The surface this nanobody covers on its target, a bacterial anti-sigma F factor antagonist, is mostly helical, with a little adjoining loop. It offers a mixture of hydrophobic, small polar and positively charged side chains.

Target sequence: MKVKISYKGTILIASLEGELDHHSAQYVRQKIDSELMKSSNRDMILDFSKVSFMDSSGIGVVIGRYKNIQKLSGKLIIINLNNQVRRIFEMSGLLKIIPVYDNLEDAIKNVKGNKNAAYK

Starting nanobody sequence: QVQLQESGGGLVQPGGSLRLSCAASGFPIDDLLMNWVRQAPGEGREWVSSISLVLDSTYYADSVKGRFTIARDNVKNTLYLLMDSLKSDDTAVYYCARGIQLQPGAMELYDSWGQGTQVTVSS

Predicted complex (target, then binder):
Amino acid sequence: MKVKISYKGTILIASLEGELDHHSAQYVRQKIDSELMKSSNRDMILDFSKVSFMDSSGIGVVIGRYKNIQKLSGKLIIINLNNQVRRIFEMSGLLKIIPVYDNLEDAIKNVKGNKNAAYK
Amino acid sequence: QVQLQESGGGLVQPGGSLRLSCAASGFPIDDLLMNWVRQAPGEGREWVSSISLVLDSTYYADSVKGRFTIARDNVKNTLYLLMDSLKSDDTAVYYCARGIQLQPGAMELYDSWGQGTQVTVSS
Repeated sequence: MKVKISYKGTILIASLEGELDHHSAQYVRQKIDSELMKSSNRDMILDFSKVSFMDSSGIGVVIGRYKNIQKLSGKLIIINLNNQVRRIFEMSGLLKIIPVYDNLEDAIKNVKGNKNAAYK
Repeated sequence: QVQLQESGGGLVQPGGSLRLSCAASGFPIDDLLMNWVRQAPGEGREWVSSISLVLDSTYYADSVKGRFTIARDNVKNTLYLLMDSLKSDDTAVYYCARGIQLQPGAMELYDSWGQGTQVTVSS
């Protein structure tokens, strides 16, 4: 499991690669939380484009980051779910409280809201 | 490794009290829906109680409302079930279980179970 961190304005972007399961979940939690503590970012995008497998431990990782971002009064957004991973998110009910998009541009627009100009 | 281990069961008289514990390892218990489920001899599993930290809510089966309290200690990574006013109908093996749902739903979606602790209520 690899976690690549990048930034766009106030947004921390975590790009996940590999299998997100109970073996990798603690590393992912620690890496993301460490980077969030080091920055003034309060919004987060989790990019699942390279996640090949996920189990319930991955749902826990997402829920924990959601709570952290809520404490900062920010937005958490998920992008690029494949069908298998999307079904797990659907079963959890997370899609009712966390926005999901199929690309980074739409996710950035959602963080900034549509009352300003849309950005691409 | 994800592990759940229950303790605190025993023999108690009707009207008595017990506190069950479920020590969790391999994950923070505040990340997912945590549940108590019971199974009486010869019967199916019956959902008892759940706690959801995302929704900041506790849930109880009608049969235990007002008598049972679900709680957690995030420092000890431990789930509790405080059982008061116990009845013979409460006799069962009690399991803690982890689920992916934000609120109580199908037990088929619980992905980790403890081995159970026996509660026996008899005079």

Every statement about binding here is drawn from computed structures, and nothing has been measured. Residues are numbered sequentially along each chain, without an antibody numbering scheme. Each design makes replacements in the running best, which begins as the starting nanobody. CDR1, CDR2 and CDR3 are the nanobody's binding loops.

## Design 1: Gln101

Gln101 in CDR3 only grazes the target's Met91 and Ser92. What does shortening it, Gln101 to Asn, do?

Result: Predicted binding is reduced. The nanobody can no longer be placed reliably on the target, which such faint contacts do not explain.

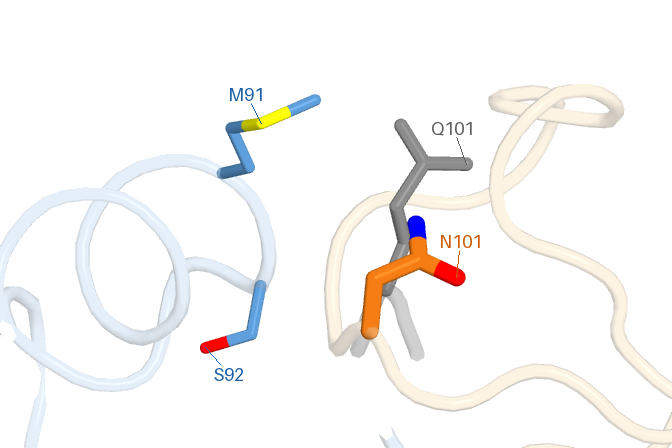
Gln101 to Asn, with the old side chain in gray, the new one in orange and the target's Met91 and Ser92 in blue. Here and below, any dashes link polar atoms that lie close in one sampled model; the description keeps to bonds found in a majority of the models.

## Design 2: Asp31 and Leu32

In CDR1, Asp31 forms a salt bridge with the target's Arg29 and rests on its Gly60, while Leu32 lies against target Ile59 and Gly60. How do Asp31 to Glu and Leu32 to Phe fare together?

Result: The pair is predicted to be beneficial, and this design becomes the running best. Glu31 forms salt bridges with target Arg29 and Arg65 and lies against Arg29, Gly60 and Gly64. Phe32 covers target Gly60. Elsewhere, the nanobody's Val54 and Leu109 lose touch with target Tyr66 and Met91, respectively. Glutamate's longer reach may help, but neither replacement can be credited alone.

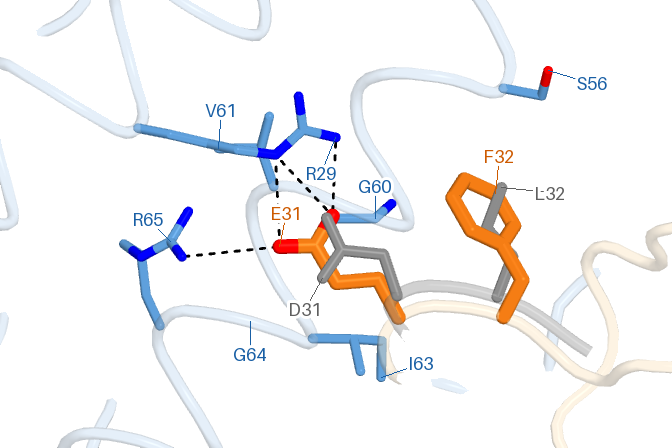
Asp31 to Glu and Leu32 to Phe, with target residues including Arg29, Gly60, Gly64 and Arg65.

## Design 3: Asp111

Asp111 in CDR3 makes a hydrogen bond to the target's Ser56. What follows from Asp111 to Phe?

Result: The replacement is predicted to be strongly deleterious, and the model finds no dependable arrangement of the complex. Phenylalanine cannot keep the hydrogen bond, and its bulk may also suit this polar spot poorly.

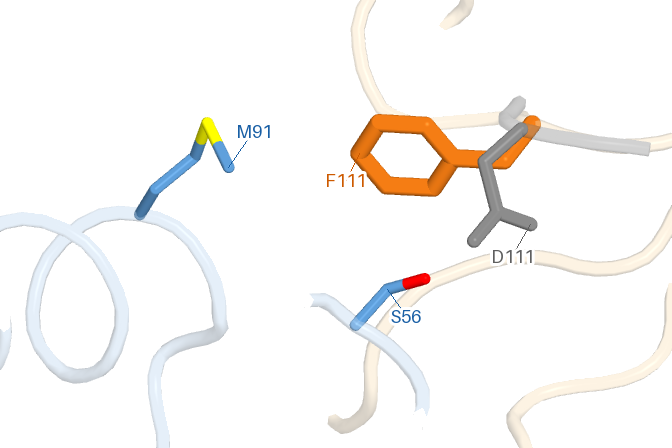
Asp111 to Phe, beside the target's Ser56 and Met91.

## Design 4: Glu31

The nanobody's Glu31 pairs with target Arg29 and Arg65 and lies across Gly60 and Gly64. What is the effect of Glu31 to Thr?

Result: Predicted binding is greatly reduced, and the nanobody's placement becomes uncertain. Threonine is short and uncharged, so losing the salt bridges is a likely cause.

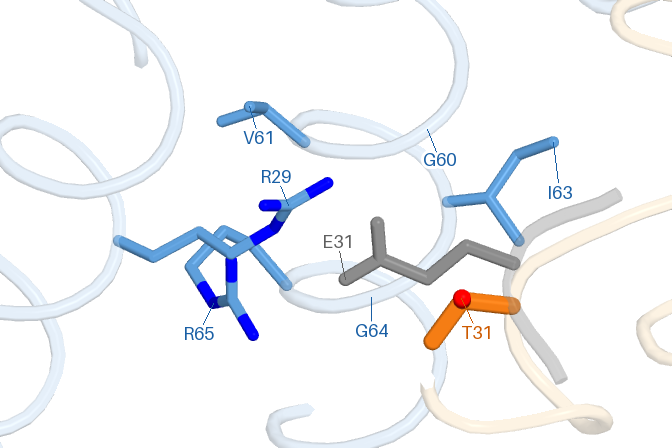
Glu31 to Thr, with target residues including Arg29, Gly60, Gly64 and Arg65.

## Design 5: Leu53

Leu53 in CDR2 sits against the target's Ile63 and Lys67. How does the interface respond to Leu53 to Arg?

Result: Arginine is predicted to be very harmful, leaving no trustworthy model of the complex. Its positive charge may be repelled by target Lys67, and its length may be hard to accommodate.

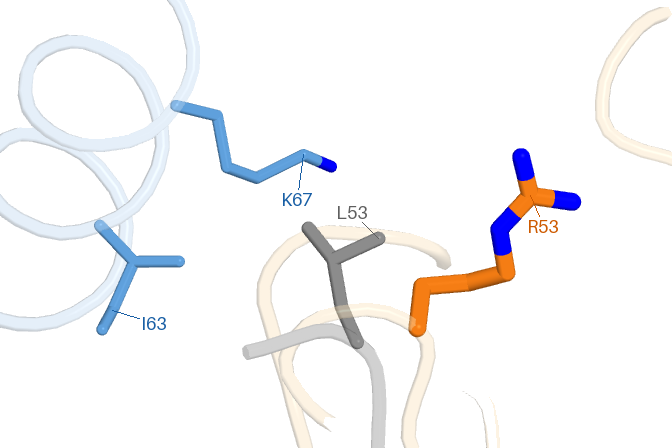
Leu53 to Arg, beside the target's Ile63 and Lys67.

## Design 6: Leu53 and Asp111

The nanobody's Leu53 contacts target Ile63 and Lys67, and its Asp111 hydrogen-bonds to target Ser56. What happens when Leu53 to Trp accompanies Asp111 to His?

Result: Together they are predicted to be strongly deleterious. Trp53 reaches target Ile63, Tyr66, Leu94 and Ile97, while His111 only brushes Ser56. The nanobody's Leu102 loses its backbone hydrogen bond with target Ser92 and its contact with Ile97, and Glu31 no longer lies along target Arg29. Tryptophan may be intruding on the patch CDR3 uses, although the bond lost at position 111 could also be responsible.

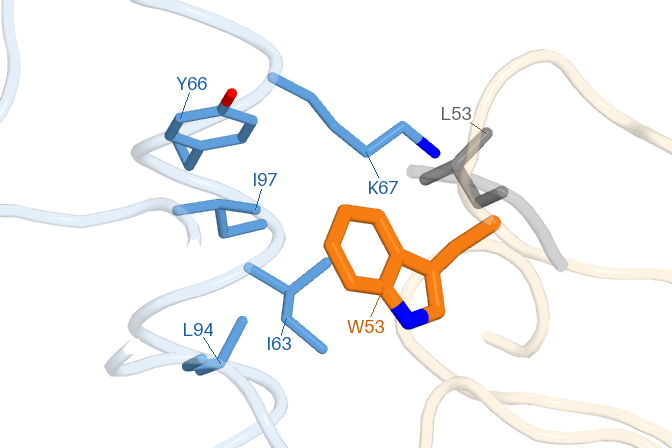
Leu53 to Trp, among the target's Ile63, Tyr66, Lys67, Leu94 and Ile97.

## Design 7: Glu31

In the running best, Glu31 still bridges the target's Arg29 and Arg65. What does Glu31 to Pro bring?

Result: Predicted binding is sharply reduced, with no reliable placement of the nanobody. Proline removes the charge and restricts the backbone, so it probably costs the salt bridges and may distort CDR1 too.

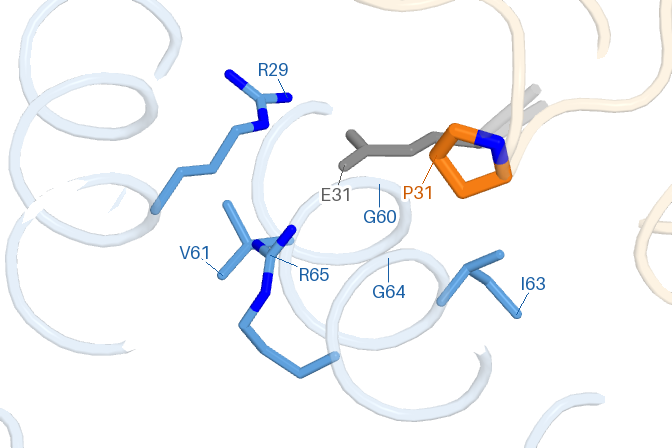
Glu31 to Pro, with the variant laid onto the earlier design's pose near target Arg29, Gly60, Gly64 and Arg65.

## Design 8: Phe32 and Leu53

The nanobody's Phe32 covers target Gly60, and its Leu53 meets target Ile63 and Lys67. What comes of combining Phe32 to Met with Leu53 to Gly?

Result: Predicted binding is improved, and both replacements enter the running best. Met32 touches target Ile59 and Gly60, the backbone of Gly53 hydrogen-bonds to target Lys67, and neighbouring Val54 regains target Tyr66. Removing the leucine side chain may let CDR2 settle closer, though this comparison cannot separate the replacements.

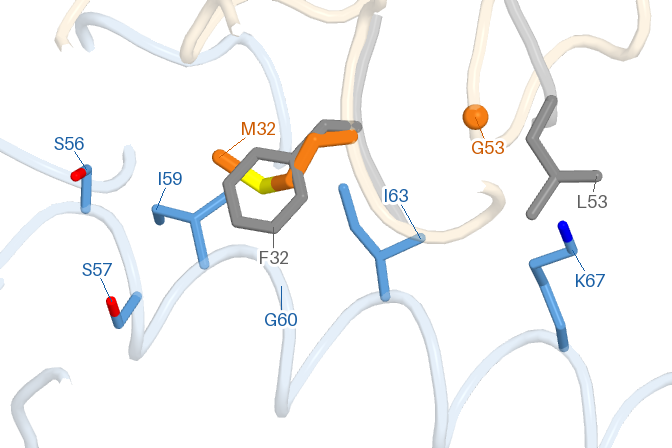
Phe32 to Met and Leu53 to Gly, with target residues including Ile59, Gly60, Ile63 and Lys67.

## Design 9: Met32 and Ile100

Met32 in CDR1 rests on target Ile59 and Gly60, and Ile100 in CDR3 on target Ser56, Ile59 and Ser92. How does a design with Met32 to Thr and Ile100 to Gln compare?

Result: The combination is predicted to be very harmful, and the model cannot settle on a bound arrangement. Both replacements put polar groups where nonpolar ones meet target Ile59, which plausibly spoils the packing. Either or both could be responsible.

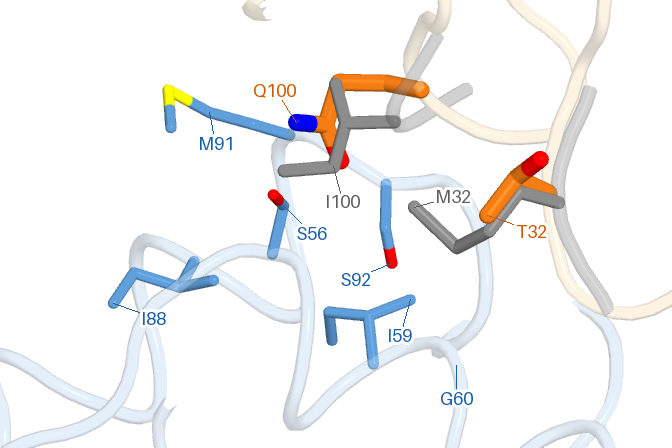
Ile100 to Gln and Met32 to Thr, with target residues including Ser56, Ile59, Gly60 and Ser92.

## Design 10: Phe27 and Leu102

Phe27 in CDR1 has only glancing contact with target Arg29. Leu102 in CDR3 nestles against target Gly93, Leu94 and Ile97, and its backbone hydrogen-bonds to that of Ser92. What do Phe27 to Glu and Leu102 to Tyr do together?

Result: Predicted binding is greatly reduced. Glu27 gains a salt bridge with target Arg29 and a hydrogen bond to Ser57, but Tyr102 merely skims target Ser92. The salt bridge to target Lys67 passes from the nanobody's Asp30 to its Asp56, and Met32 loses target Ile59. The new polar contacts apparently cannot offset the lost leucine anchor and the accompanying shifts, though neither replacement is tested alone.

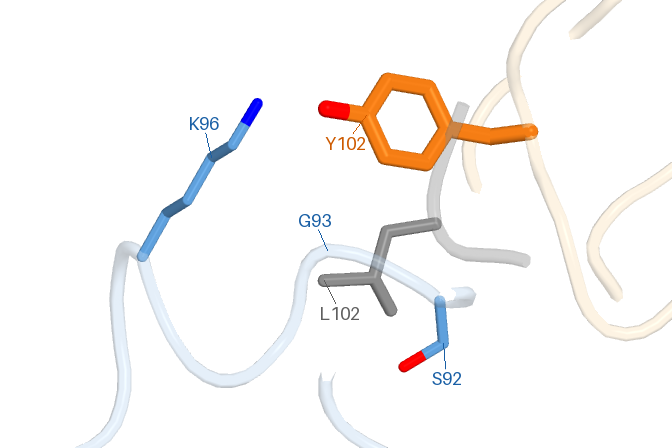
Leu102 to Tyr, with the old binder laid onto the new pose beside target Ser92, Gly93 and Lys96.

## Design 11: Glu31 and Leu102

The nanobody's Glu31 reaches target Arg29 and Arg65, while its Leu102 occupies the patch at target Gly93, Leu94 and Ile97. What is the outcome of Glu31 to Asp with Leu102 to Asp?

Result: This pair is predicted to be strongly deleterious, and no convincing complex emerges. Asp31 may fall short of target Arg65, and Asp102 would bring a charge onto a hydrophobic surface. Their separate costs are unknown.

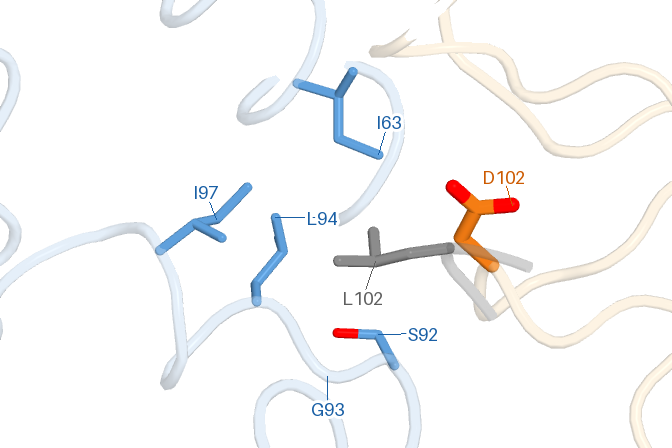
Leu102 to Asp, with the variant laid onto the earlier design's pose near target Ile63, Ser92, Gly93, Leu94 and Ile97.

## Design 12: Ala106

Ala106 in CDR3 has no consistent contact with the target. Does Ala106 to Ser make a difference?

Result: Predicted binding is essentially unchanged, and the running best keeps alanine. Ser106 also makes no lasting contact, which probably explains the tolerance, although the nanobody's Met32 loses touch with target Ile59.

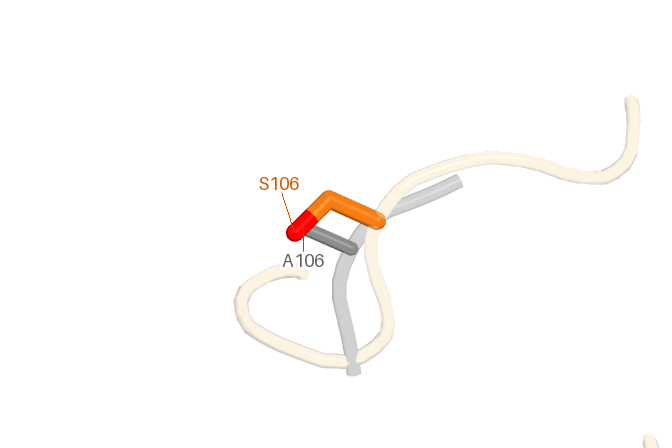
Ala106 to Ser, with no target residue close enough to be drawn.

## Design 13: Ile100

The nanobody's Ile100 fits against target Ser56, Ile59 and Ser92. How does Ile100 to Asn fare?

Result: Asparagine is predicted to be very harmful. It still touches target Ser56 and Ile59 and adds a hydrogen bond to Ser56, but the nanobody's Arg98 loses its own bond to that serine, and Met32 loses target Ile59. The design seems to trade one hydrogen bond for another while giving up hydrophobic packing.

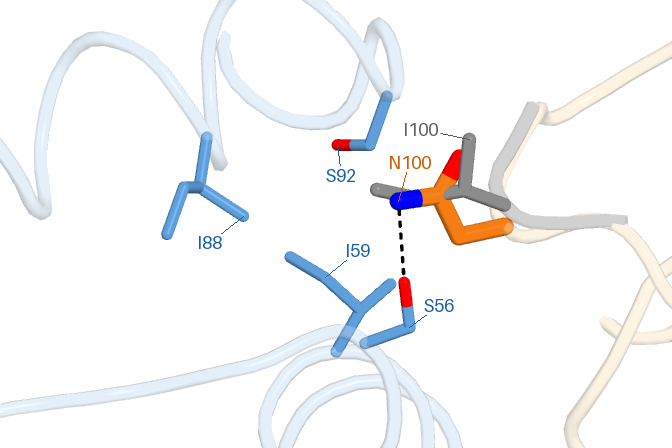
Ile100 to Asn, among the target's Ser56, Ile59, Ile88 and Ser92.

## Design 14: Asp30

Asp30 in CDR1 engages target Lys67 through a salt bridge and a backbone hydrogen bond. What happens with Asp30 to Lys?

Result: Predicted binding is much reduced, and where the nanobody sits becomes unclear. Reversing the charge probably turns attraction to target Lys67 into repulsion.

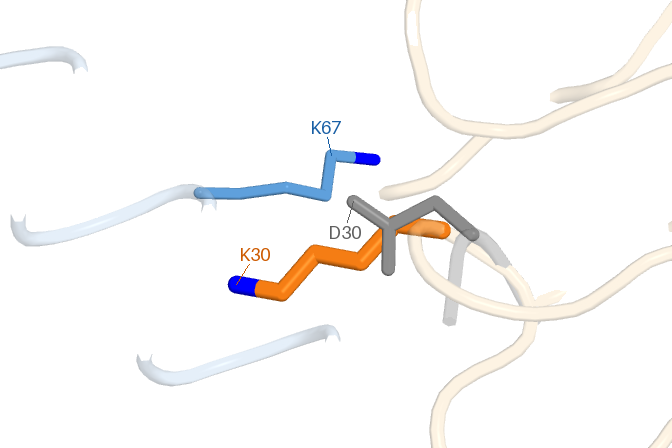
Asp30 to Lys, with the variant laid onto the earlier design's pose beside target Lys67.

## Design 15: Met32

The nanobody's Met32 lies on target Ile59 and Gly60. With Gly53 now in CDR2, what does Met32 to Phe do?

Result: The replacement is predicted to be helpful and joins the running best. Phe32 spans target Ser56, Ile59 and Gly60, although the nanobody's Val54, Ile100 and Leu102 lose contact with target Ile97, Ser56 and Leu94, respectively. Glycine leaves the target helix exposed, and a flat ring may cover it better than flexible methionine does.

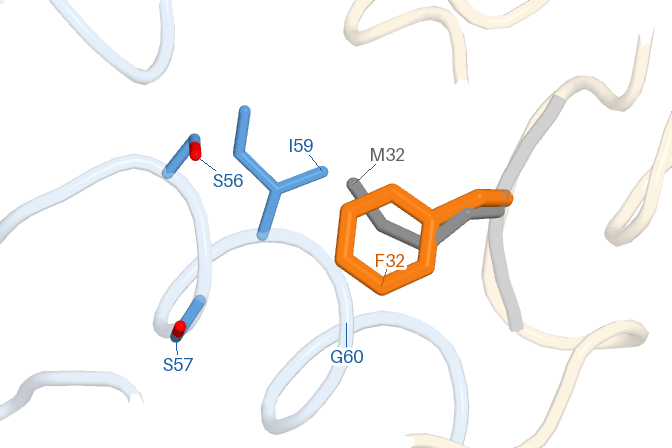
Met32 to Phe, beside the target's Ser56, Ser57, Ile59 and Gly60.

## Design 16: Asp30 and Phe32

In CDR1, Asp30 pairs with target Lys67, and Phe32 covers target Ser56, Ile59 and Gly60. What is the effect of Asp30 to Gln with Phe32 to Thr?

Result: The two are predicted to be strongly deleterious. Gln30 keeps the backbone hydrogen bond but loses the salt bridge, and Thr32 has no persistent target contact. The nanobody's Asp56 picks up target Lys67, while its Ile100 and Leu102 regain target Ser56 and Leu94. The lost charge, the lost ring or both seem to outweigh these gains.

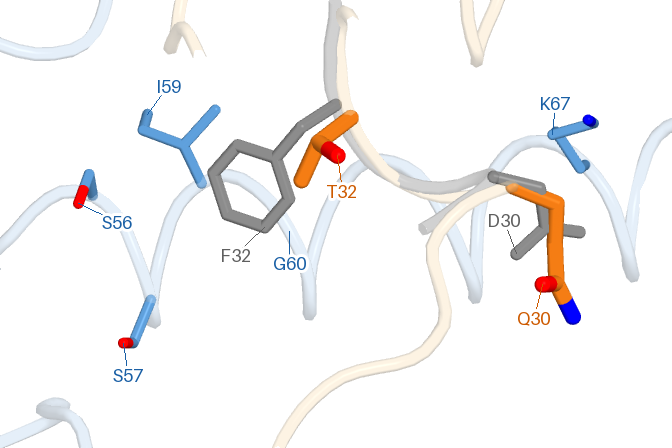
Phe32 to Thr and Asp30 to Gln, with target residues including Ser56, Ile59, Gly60 and Lys67.

## The overall best

Design 15 ranks highest, with predicted binding greatly improved over the start and a confidently modelled interface. It carries Asp31 to Glu, Leu32 to Phe and Leu53 to Gly. It differs from the lower-ranked Design 2 only at position 53, so glycine there is predicted to be beneficial in its own right.

Its sequence: QVQLQESGGGLVQPGGSLRLSCAASGFPIDEFLMNWVRQAPGEGREWVSSISGVLDSTYYADSVKGRFTIARDNVKNTLYLLMDSLKSDDTAVYYCARGIQLQPGAMELYDSWGQGTQVTVSS

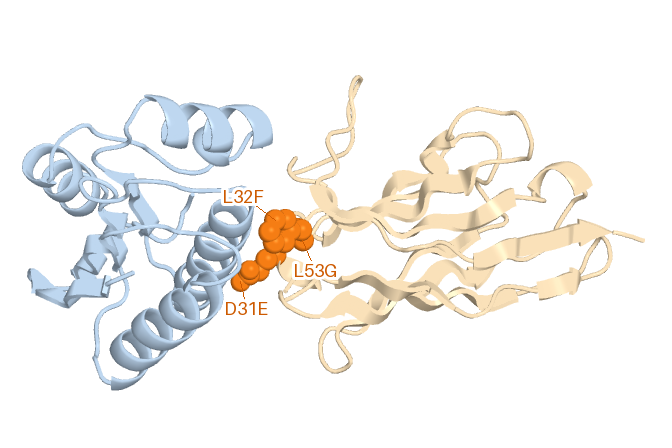
The whole final complex, with the target in pale blue, the binder in pale orange and the side chains that differ from the start as orange spheres.

## What this target wants

The predictions favor acidic CDR1 residues facing the target's positive charges: Asp30 for Lys67, and Glu31 for Arg29 and Arg65. Beside them they favor phenylalanine at binder position 32, over target Gly60. In CDR2 they favor glycine at 53, whose backbone bonds to target Lys67, with Val54 resting on target Ile63 and Tyr66.

In CDR3, the favored design keeps hydrophobic Ile100 on target Ile59, and Leu102 against target Ile63, Gly93 and Ile97, with a backbone bond to Ser92. The binder's Arg98 and Asp111 supply hydrogen bonds to target Ser56.

On the binder, the predictions argue against positive charge at 30 or 53, loss of the acid at 31, a polar side chain at 100, asparagine at 101 and an aromatic ring at 111. Threonine at 32, tryptophan at 53 and tyrosine or aspartate at 102 also look unfavorable, though they appear only in paired replacements. Across these designs, new contacts are not predicted to pay when they come at the expense of the charge pairs and hydrophobic anchors that carry the interface.